# A helical minibinder against a Gemmata SMI1/KNR4 family protein

The target was an SMI1/KNR4 family protein from Gemmata, possibly a single domain: MTEAEWLACEDPEKLVNRAHRKKNLLTDRKFRLFAVACARAVWPRIASDNGRTAVEVAERYADDSATSHEVAVVLAAAIPSGGDEDSDDETSDDYKAGHALSAAVCTCFERKHFLYAATSAATAASDPQRARAGQCVMLRDIVGNPFRPAAFSPSWRTSTAITLAAQMYESRDFGAMPILADALQDAGCDNADVLDHCRSDGPHVRGCWVVDLVLGKE

The starting binder had 88 residues: MLSREELERIDLQVKKARVHLRMARHRHGLSREEARRALEAFRRKAREASETSPDPVREVKALLDELMDAILEKDSRRFRAWLRRFLA

In silico complex, binder last:
Amino acid sequence: MTEAEWLACEDPEKLVNRAHRKKNLLTDRKFRLFAVACARAVWPRIASDNGRTAVEVAERYADDSATSHEVAVVLAAAIPSGGDEDSDDETSDDYKAGHALSAAVCTCFERKHFLYAATSAATAASDPQRARAGQCVMLRDIVGNPFRPAAFSPSWRTSTAITLAAQMYESRDFGAMPILADALQDAGCDNADVLDHCRSDGPHVRGCWVVDLVLGKE
Amino acid sequence: MLSREELERIDLQVKKARVHLRMARHRHGLSREEARRALEAFRRKAREASETSPDPVREVKALLDELMDAILEKDSRRFRAWLRRFLA
């Protein structure tokens, strides 16, 4: 895969496969956050309070703010006990809701299954191919560009930059990303890849490669 | 005799198996009936482990890992060869 193919890709599996090369670009934390972002993209179709709670706990678990026991408890509660049949009609709301729940519960699984969280979430969306393209945007936000190694100086981690990044991370509202670019530039950042990423239209999610560099997250 | 905690952990593996078999329907075109048969086989093997194994939770987790690895096979012919052996 070339850099041009990376930037234009609309198949999340191809991006994940490229990011899995022996660089630690898609860590367990980042990959789980990607799965969470996929499930959140179909949040209204997760018709179960237990399913939504599983996504929230998986998100905390990615950041070491939940235990593996908490994950097991919410996962068990989110999966129905009965062998209820799902619809075979791929256009029905029941079929899409079943896949949204599958995406939610998969965020609590292991990394080798996070791509299925993405696949199920796309299947649950009104337009699965558009959802897959959006997942590629989120993967590029999380991983960055593996063909352009990020140069990031610790001196750019001013209290202003850290506060902005932390507030966006906590709220999941990344509308202040252009302001973070200004703060990094004021701190001496001359890396155009960093500044252009922050000033891009987004969307940005928890796991964003620039926000993670500012917050010291891997 | 299994503790309540051990039974709950085994039940969780059975629930995970059901979710993974739903993925196999999408990935490999596994029919609803084939998925039910596979889940029944998983439940049977989990019950056997609960009755005979010195560490049933670990054995059932290994069984789930085997199922997950089979479903991740890109070649559906390899998955179905594995499934035939699993059902036997």

Binder helix 1 lay across a largely hydrophobic target surface formed by Ala72, Leu75, Ala76, Ile79, Phe109 and Tyr116. Arginines from helices 1 and 2 faced the target's acidic loop, Asp84 to Asp88, while helix 3 met its Lys112 and His113. All structures and binding outcomes here were computed, not measured. Each candidate was made from, and compared with, the best design so far, called the parent sequence.

## The acidic loop and the flanking contacts

For L39R, the predicted binding verdict was neutral. Leu39 in binder helix 2 had no steady contact, and the arginine formed a salt bridge with target Asp84. Such an exposed ion pair may barely repay the cost of shedding water. The parent sequence stayed.

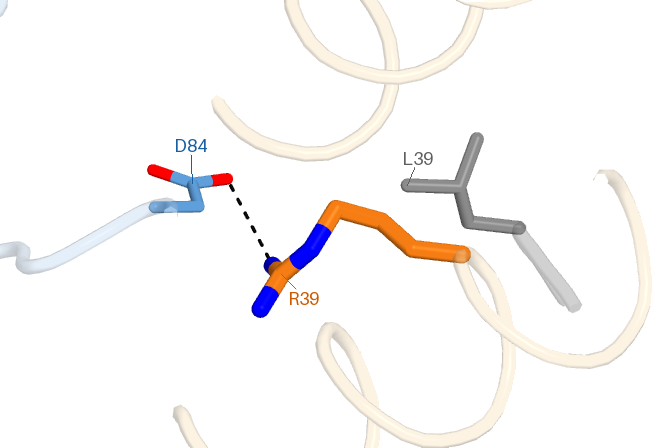
L39R beside target Asp84, with the old side chain gray, the new one orange and target residues blue. Here and below, any dashes link polar atoms that lie close in one sampled model; the discussion ignores those that don't recur across predictions.

The M23I, L39R and R43K variant was predicted to bind about as strongly as the parent sequence, which remained. In helix 1, Met23 had touched target Phe109 and Tyr116, whereas the shorter isoleucine reached only Tyr116. Binder Arg39 grazed Asp84, binder Arg22 gained a salt bridge to it, and position 43 stayed clear of the target.

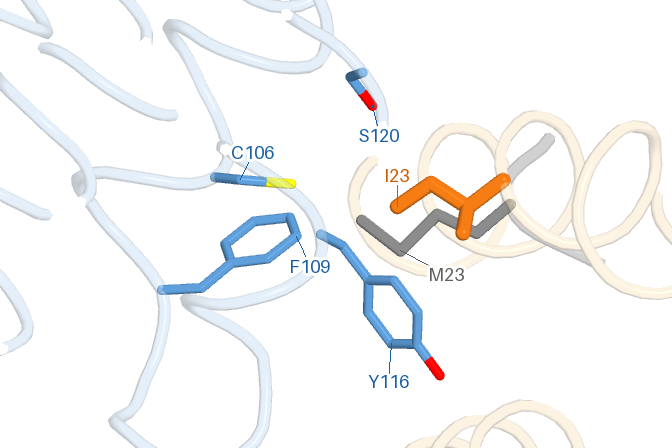
M23I with target Cys106, Phe109, Tyr116 and Ser120.

In silico, L12M, R25F and L72E together lowered affinity sharply. Binder Leu12 had nestled against target Ala72, Leu75 and Ala76, Arg25 had paired with Asp86 and Asp88, and Leu72 had leaned on Lys112. The variant could not be placed reliably, so the blame could not be divided.

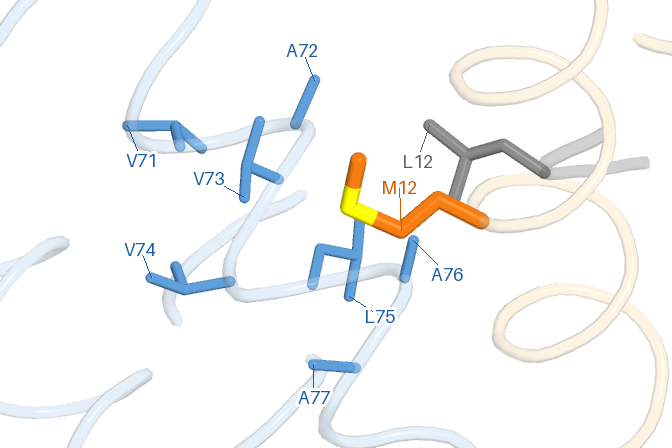
L12M laid onto the earlier design's pose, beside target Val71 through Ala77.

Compared with the parent sequence, L12M, R32N and D69Y produced much looser predicted binding, again without a trustworthy pose. Binder Arg32 had formed salt bridges with target Glu85 and Asp88, and binder Asp69 with Lys112. Neutral replacements cannot form those pairs, though L12M, shared with the previous candidate, was also a suspect.

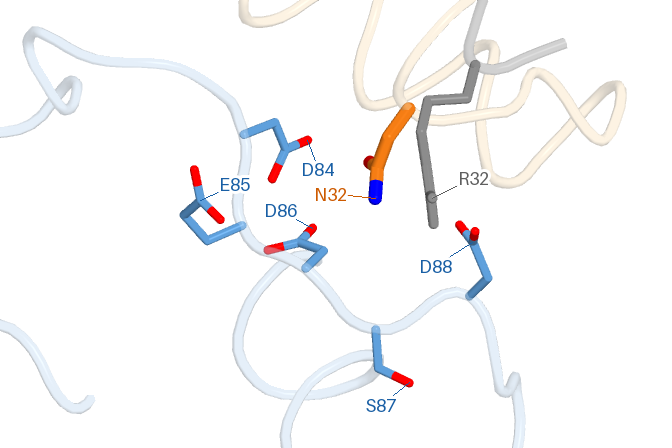
R32N beside target Asp84 through Asp88.

## The middle of helix 1 and positions off the interface

For H20N, M23I and L39R, the predicted call was enhanced binding, and this became the parent sequence. Binder His20 had rested against target Phe109 and His113; the smaller asparagine only brushed them and Tyr116. Ile23 held Tyr116, Arg39 grazed Asp84, and binder Lys61 gained a salt bridge with target Glu110. Since M23I and L39R had been neutral alongside R43K, H20N was the likeliest contributor, although it was never tried alone.

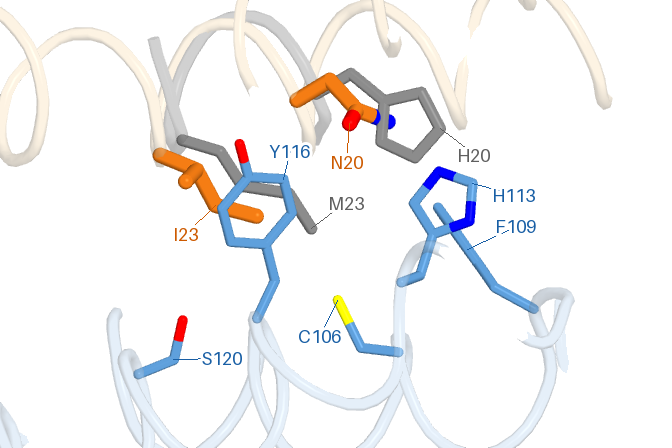
M23I and H20N with target Cys106, Phe109, His113, Tyr116 and Ser120.

With E66A, the computed verdict was favorable, and the mutation was carried forward. Neither side chain at this helix 3 position engaged the target. Elsewhere, binder Lys16 gained contact with target Leu75, and Arg27 and Met68 with Tyr116, while the Lys61 salt bridge disappeared. Alanine favors helices, and removing a negative charge may suit a partner with an acidic loop, but any effect was indirect.

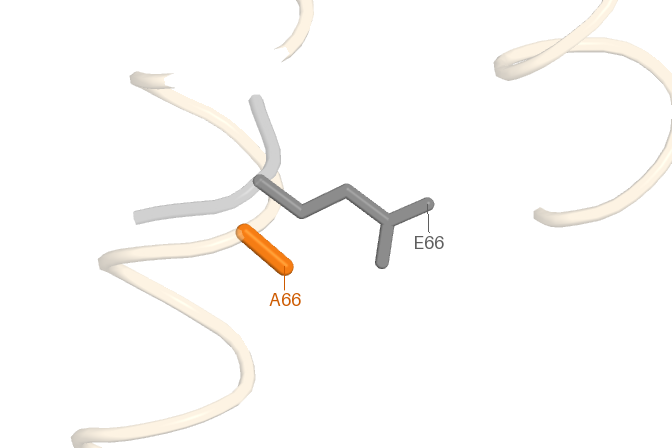
E66A, with no target residue close enough to be drawn.

The I23E variant was expected to bind far less strongly. Glutamate gave up isoleucine's contact with target Tyr116 and hydrogen-bonded to Ser120 instead. Binder Asn20 lost its hydrogen bond to His113, present in the parent sequence, and Leu12 and Lys16 lost contacts with Ala72 and Leu75. A carboxylate apparently suited this spot beside an aromatic ring poorly.

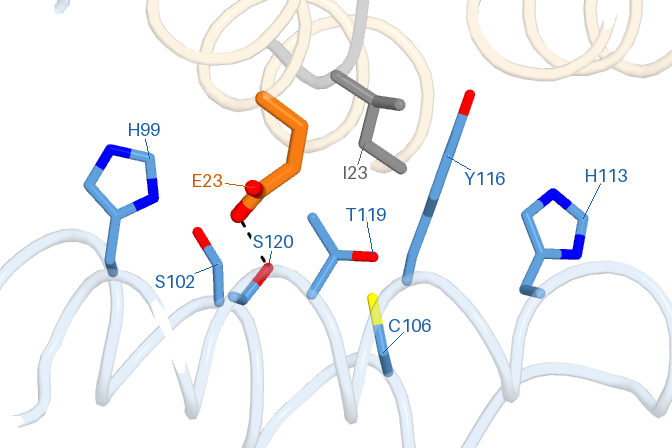
I23E with nearby target residues, including His113, Tyr116 and Ser120.

## The basic side chains along the interface

In silico, R18Q, R22N and K61L left affinity about unchanged and were not retained. Binder Arg18 had hydrogen-bonded to the backbone of target Pro80 and Ser81, and glutamine preserved the Pro80 bond. Asn22 lost the arginine's salt bridge to Asp86 and hydrogen bond to Ser102, while Leu61 gave up a faint contact with Glu110. Neither arginine seemed indispensable, at least with these polar replacements.

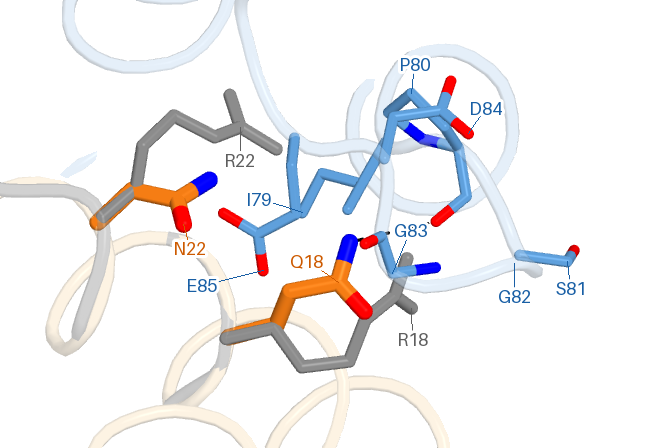
R18Q and R22N beside target Ile79 through Glu85.

Against the parent sequence, K15Y, K16V and R32N gave much looser modelled binding and a different pose. Binder Lys15 had hydrogen-bonded to the backbone of target Ala76 and lain along Ile79; tyrosine sat instead by Pro80, Leu101 and Ser102. Val16 kept Phe109 but exchanged Leu75 for Cys106, and Asn32 retained only a trace of the arginine's hold on the acidic loop. The new contacts apparently did not make up for the old.

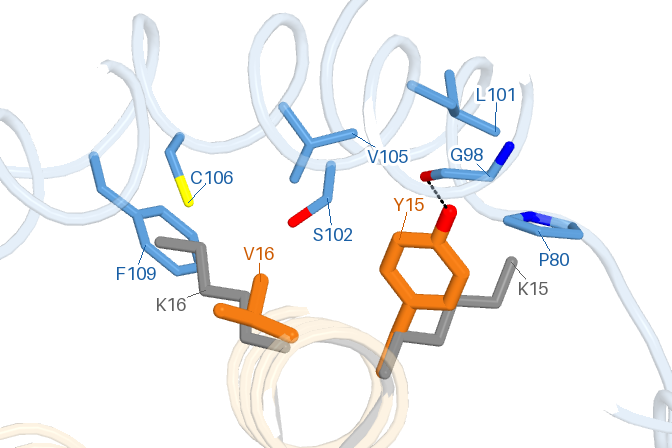
K15Y and K16V, with the old binder laid onto the new pose, near target Pro80, Leu101, Ser102, Cys106 and Phe109.

The predicted call on R18E, N20M and R39H was greatly reduced binding. Binder Glu18 put a negative charge close to target Asp84, Met20 traded the His113 hydrogen bond for contact with Tyr116, and His39 lost a light touch on Glu85. Repulsion at position 18 would fit the earlier tolerance of neutral glutamine, but the other mutations could have contributed.

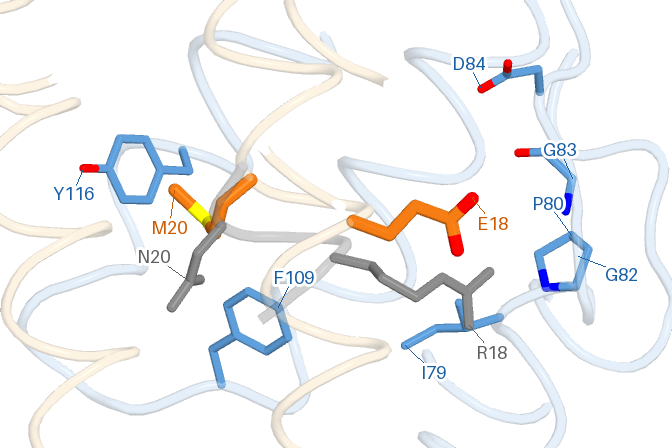
R18E and N20M near target Pro80, Asp84, Phe109 and Tyr116.

## Away from the contact face, then along helix 1

For L21V, E48R and L67I, the predicted verdict was favorable, and all three entered the parent sequence. These positions, one in each helix, made no steady target contact before or after. Binder Arg18 gained a salt bridge with target Asp84, and binder His26 a hydrogen bond to Tyr116, which Arg27 and Met68 released. Altered helix packing or a more positive net charge might have been responsible, but no mutation was isolated.

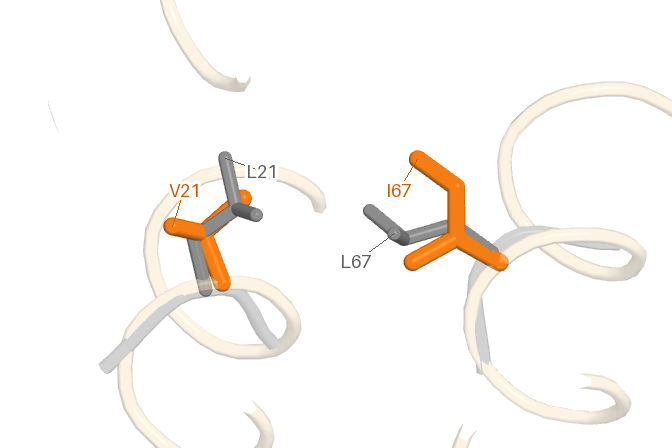
L21V and L67I, with no target residue close enough to be drawn.

The K15L, H26K and L72E variant was predicted to bind less strongly. Binder Leu15 touched target Ala76, Ile79 and Pro80 but could not donate lysine's hydrogen bond. Lys26 exchanged histidine's bonds to Asp86 and Tyr116 for a salt bridge with Glu90 and a hydrogen bond to Tyr95. Glu72, despite its complementary charge, only skimmed Lys112, against which leucine had rested.

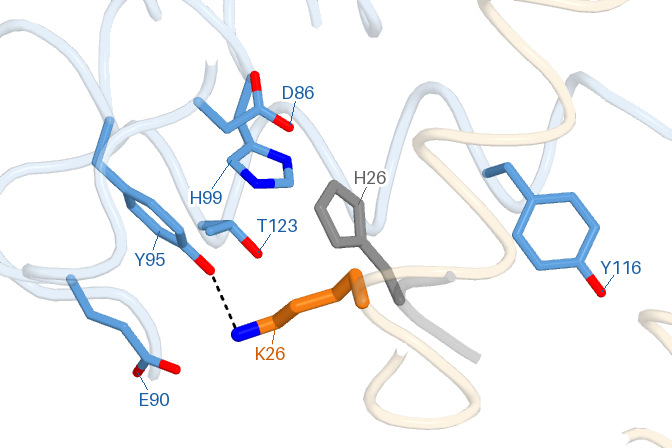
H26K with target Asp86, Glu90, Tyr95, His99, Tyr116 and Thr123.

In silico, V19T, R25Q and L72F lowered affinity steeply, leaving no reliable pose to interpret. Binder Val19 had sat against target Ile79 and Phe109, where threonine would introduce a hydroxyl among nonpolar groups. Gln25 removed the charge that paired with Asp86, and Phe72 added bulk beside Lys112. Any of these could have mattered.

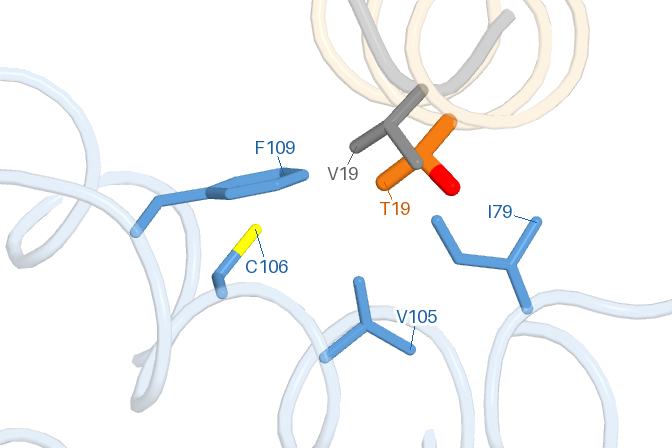
V19T with target Ile79, Val105, Cys106 and Phe109.

Relative to the parent sequence, R22L, R39M and D69N produced much looser computed binding. Binder Leu22 lost the links to target Asp86 and Ser102, Met39 lost Asp84, and Asn69 reduced the Lys112 salt bridge to a hydrogen bond. Binder Arg25 also let go of Asp86. Since asparagine at 22 and leucine at 39 had been tolerated, the accumulated loss of charge pairs was a plausible cause.

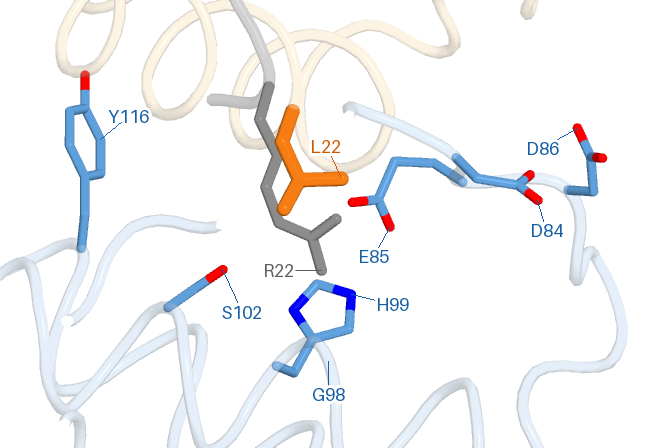
R22L near target Asp84, Glu85, Asp86, Ser102 and Tyr116.

For K15S, the predicted call was greatly reduced binding. Serine still touched target Ile79 but lost the hydrogen bond to the Ala76 backbone, presumably being too short. Binder Arg18 also lost Asp84, and His26 lost Asp86 and Tyr116, although other polar contacts appeared. Tyrosine and leucine had forfeited the same Ala76 bond, suggesting that it helped seat helix 1.

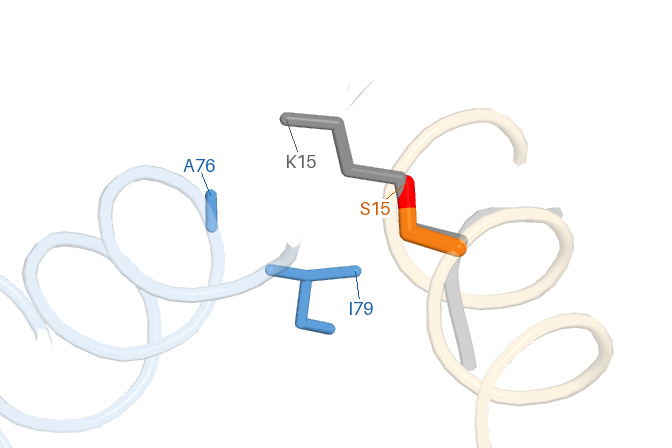
K15S with target Ala76 and Ile79.

With I23F, the computed verdict was unfavorable. Phenylalanine still met target Tyr116, but binder His26 lost its bonds to Asp86 and Tyr116, and Lys16 left Leu75. New salt bridges from binder Arg25 and Lys61 apparently did not compensate. The bulky ring may have nudged helix 1 in a way that methionine and isoleucine had not.

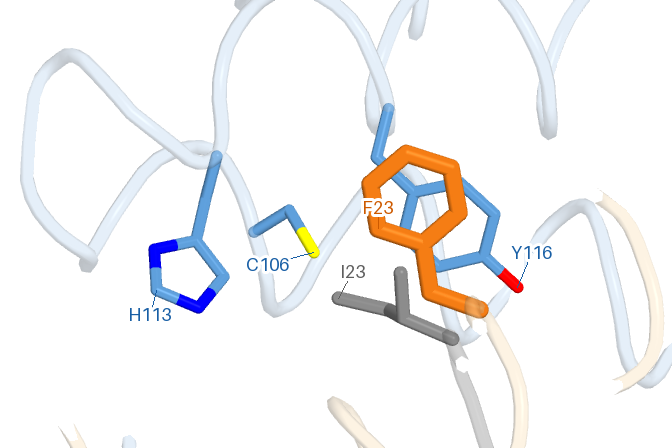
I23F with target Cys106, His113 and Tyr116.

## The interface as a whole

The best design carried H20N, L21V, M23I, L39R, E48R, E66A and L67I. It had a confidently modelled interface and was predicted to bind far better than the starting binder: MLSREELERIDLQVKKARVNVRIARHRHGLSREEARRAREAFRRKARRASETSPDPVREVKALLDAIMDAILEKDSRRFRAWLRRFLA

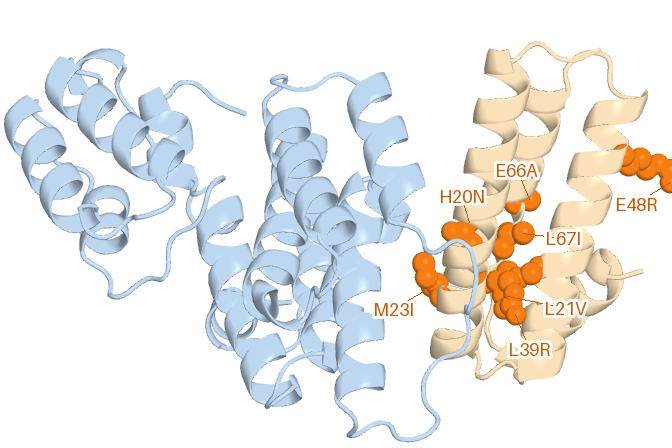
The final complex, with the target pale blue, the binder pale orange and side chains that differ from the start as orange spheres.

The clearest preferences in the predictions lay on binder helix 1. They favored lysine at 15, reaching the target's Ala76 backbone, and a medium-sized aliphatic residue at 23, against Tyr116. Serine at 15 and glutamate or phenylalanine at 23 each lowered predicted affinity on their own.

Changed only in combination, and so less certain, were binder Leu12, Lys16 and Val19 on the hydrophobic patch, Asn20 bonding to target His113, His26 bridging Asp86 and Tyr116, and Asp69 and Leu72 at Lys112. The predictions favored keeping these.

Toward the acidic loop, they favored arginines at binder positions 18, 22, 25, 32 and 39, with some room for neutral polar residues at 18 and 22. They argued against an acid at 18 and against removing charge pairs on both the loop and Lys112 at once. An extra salt bridge did not guarantee a predicted gain, whereas mutations off the contact face, such as E66A, could bring one.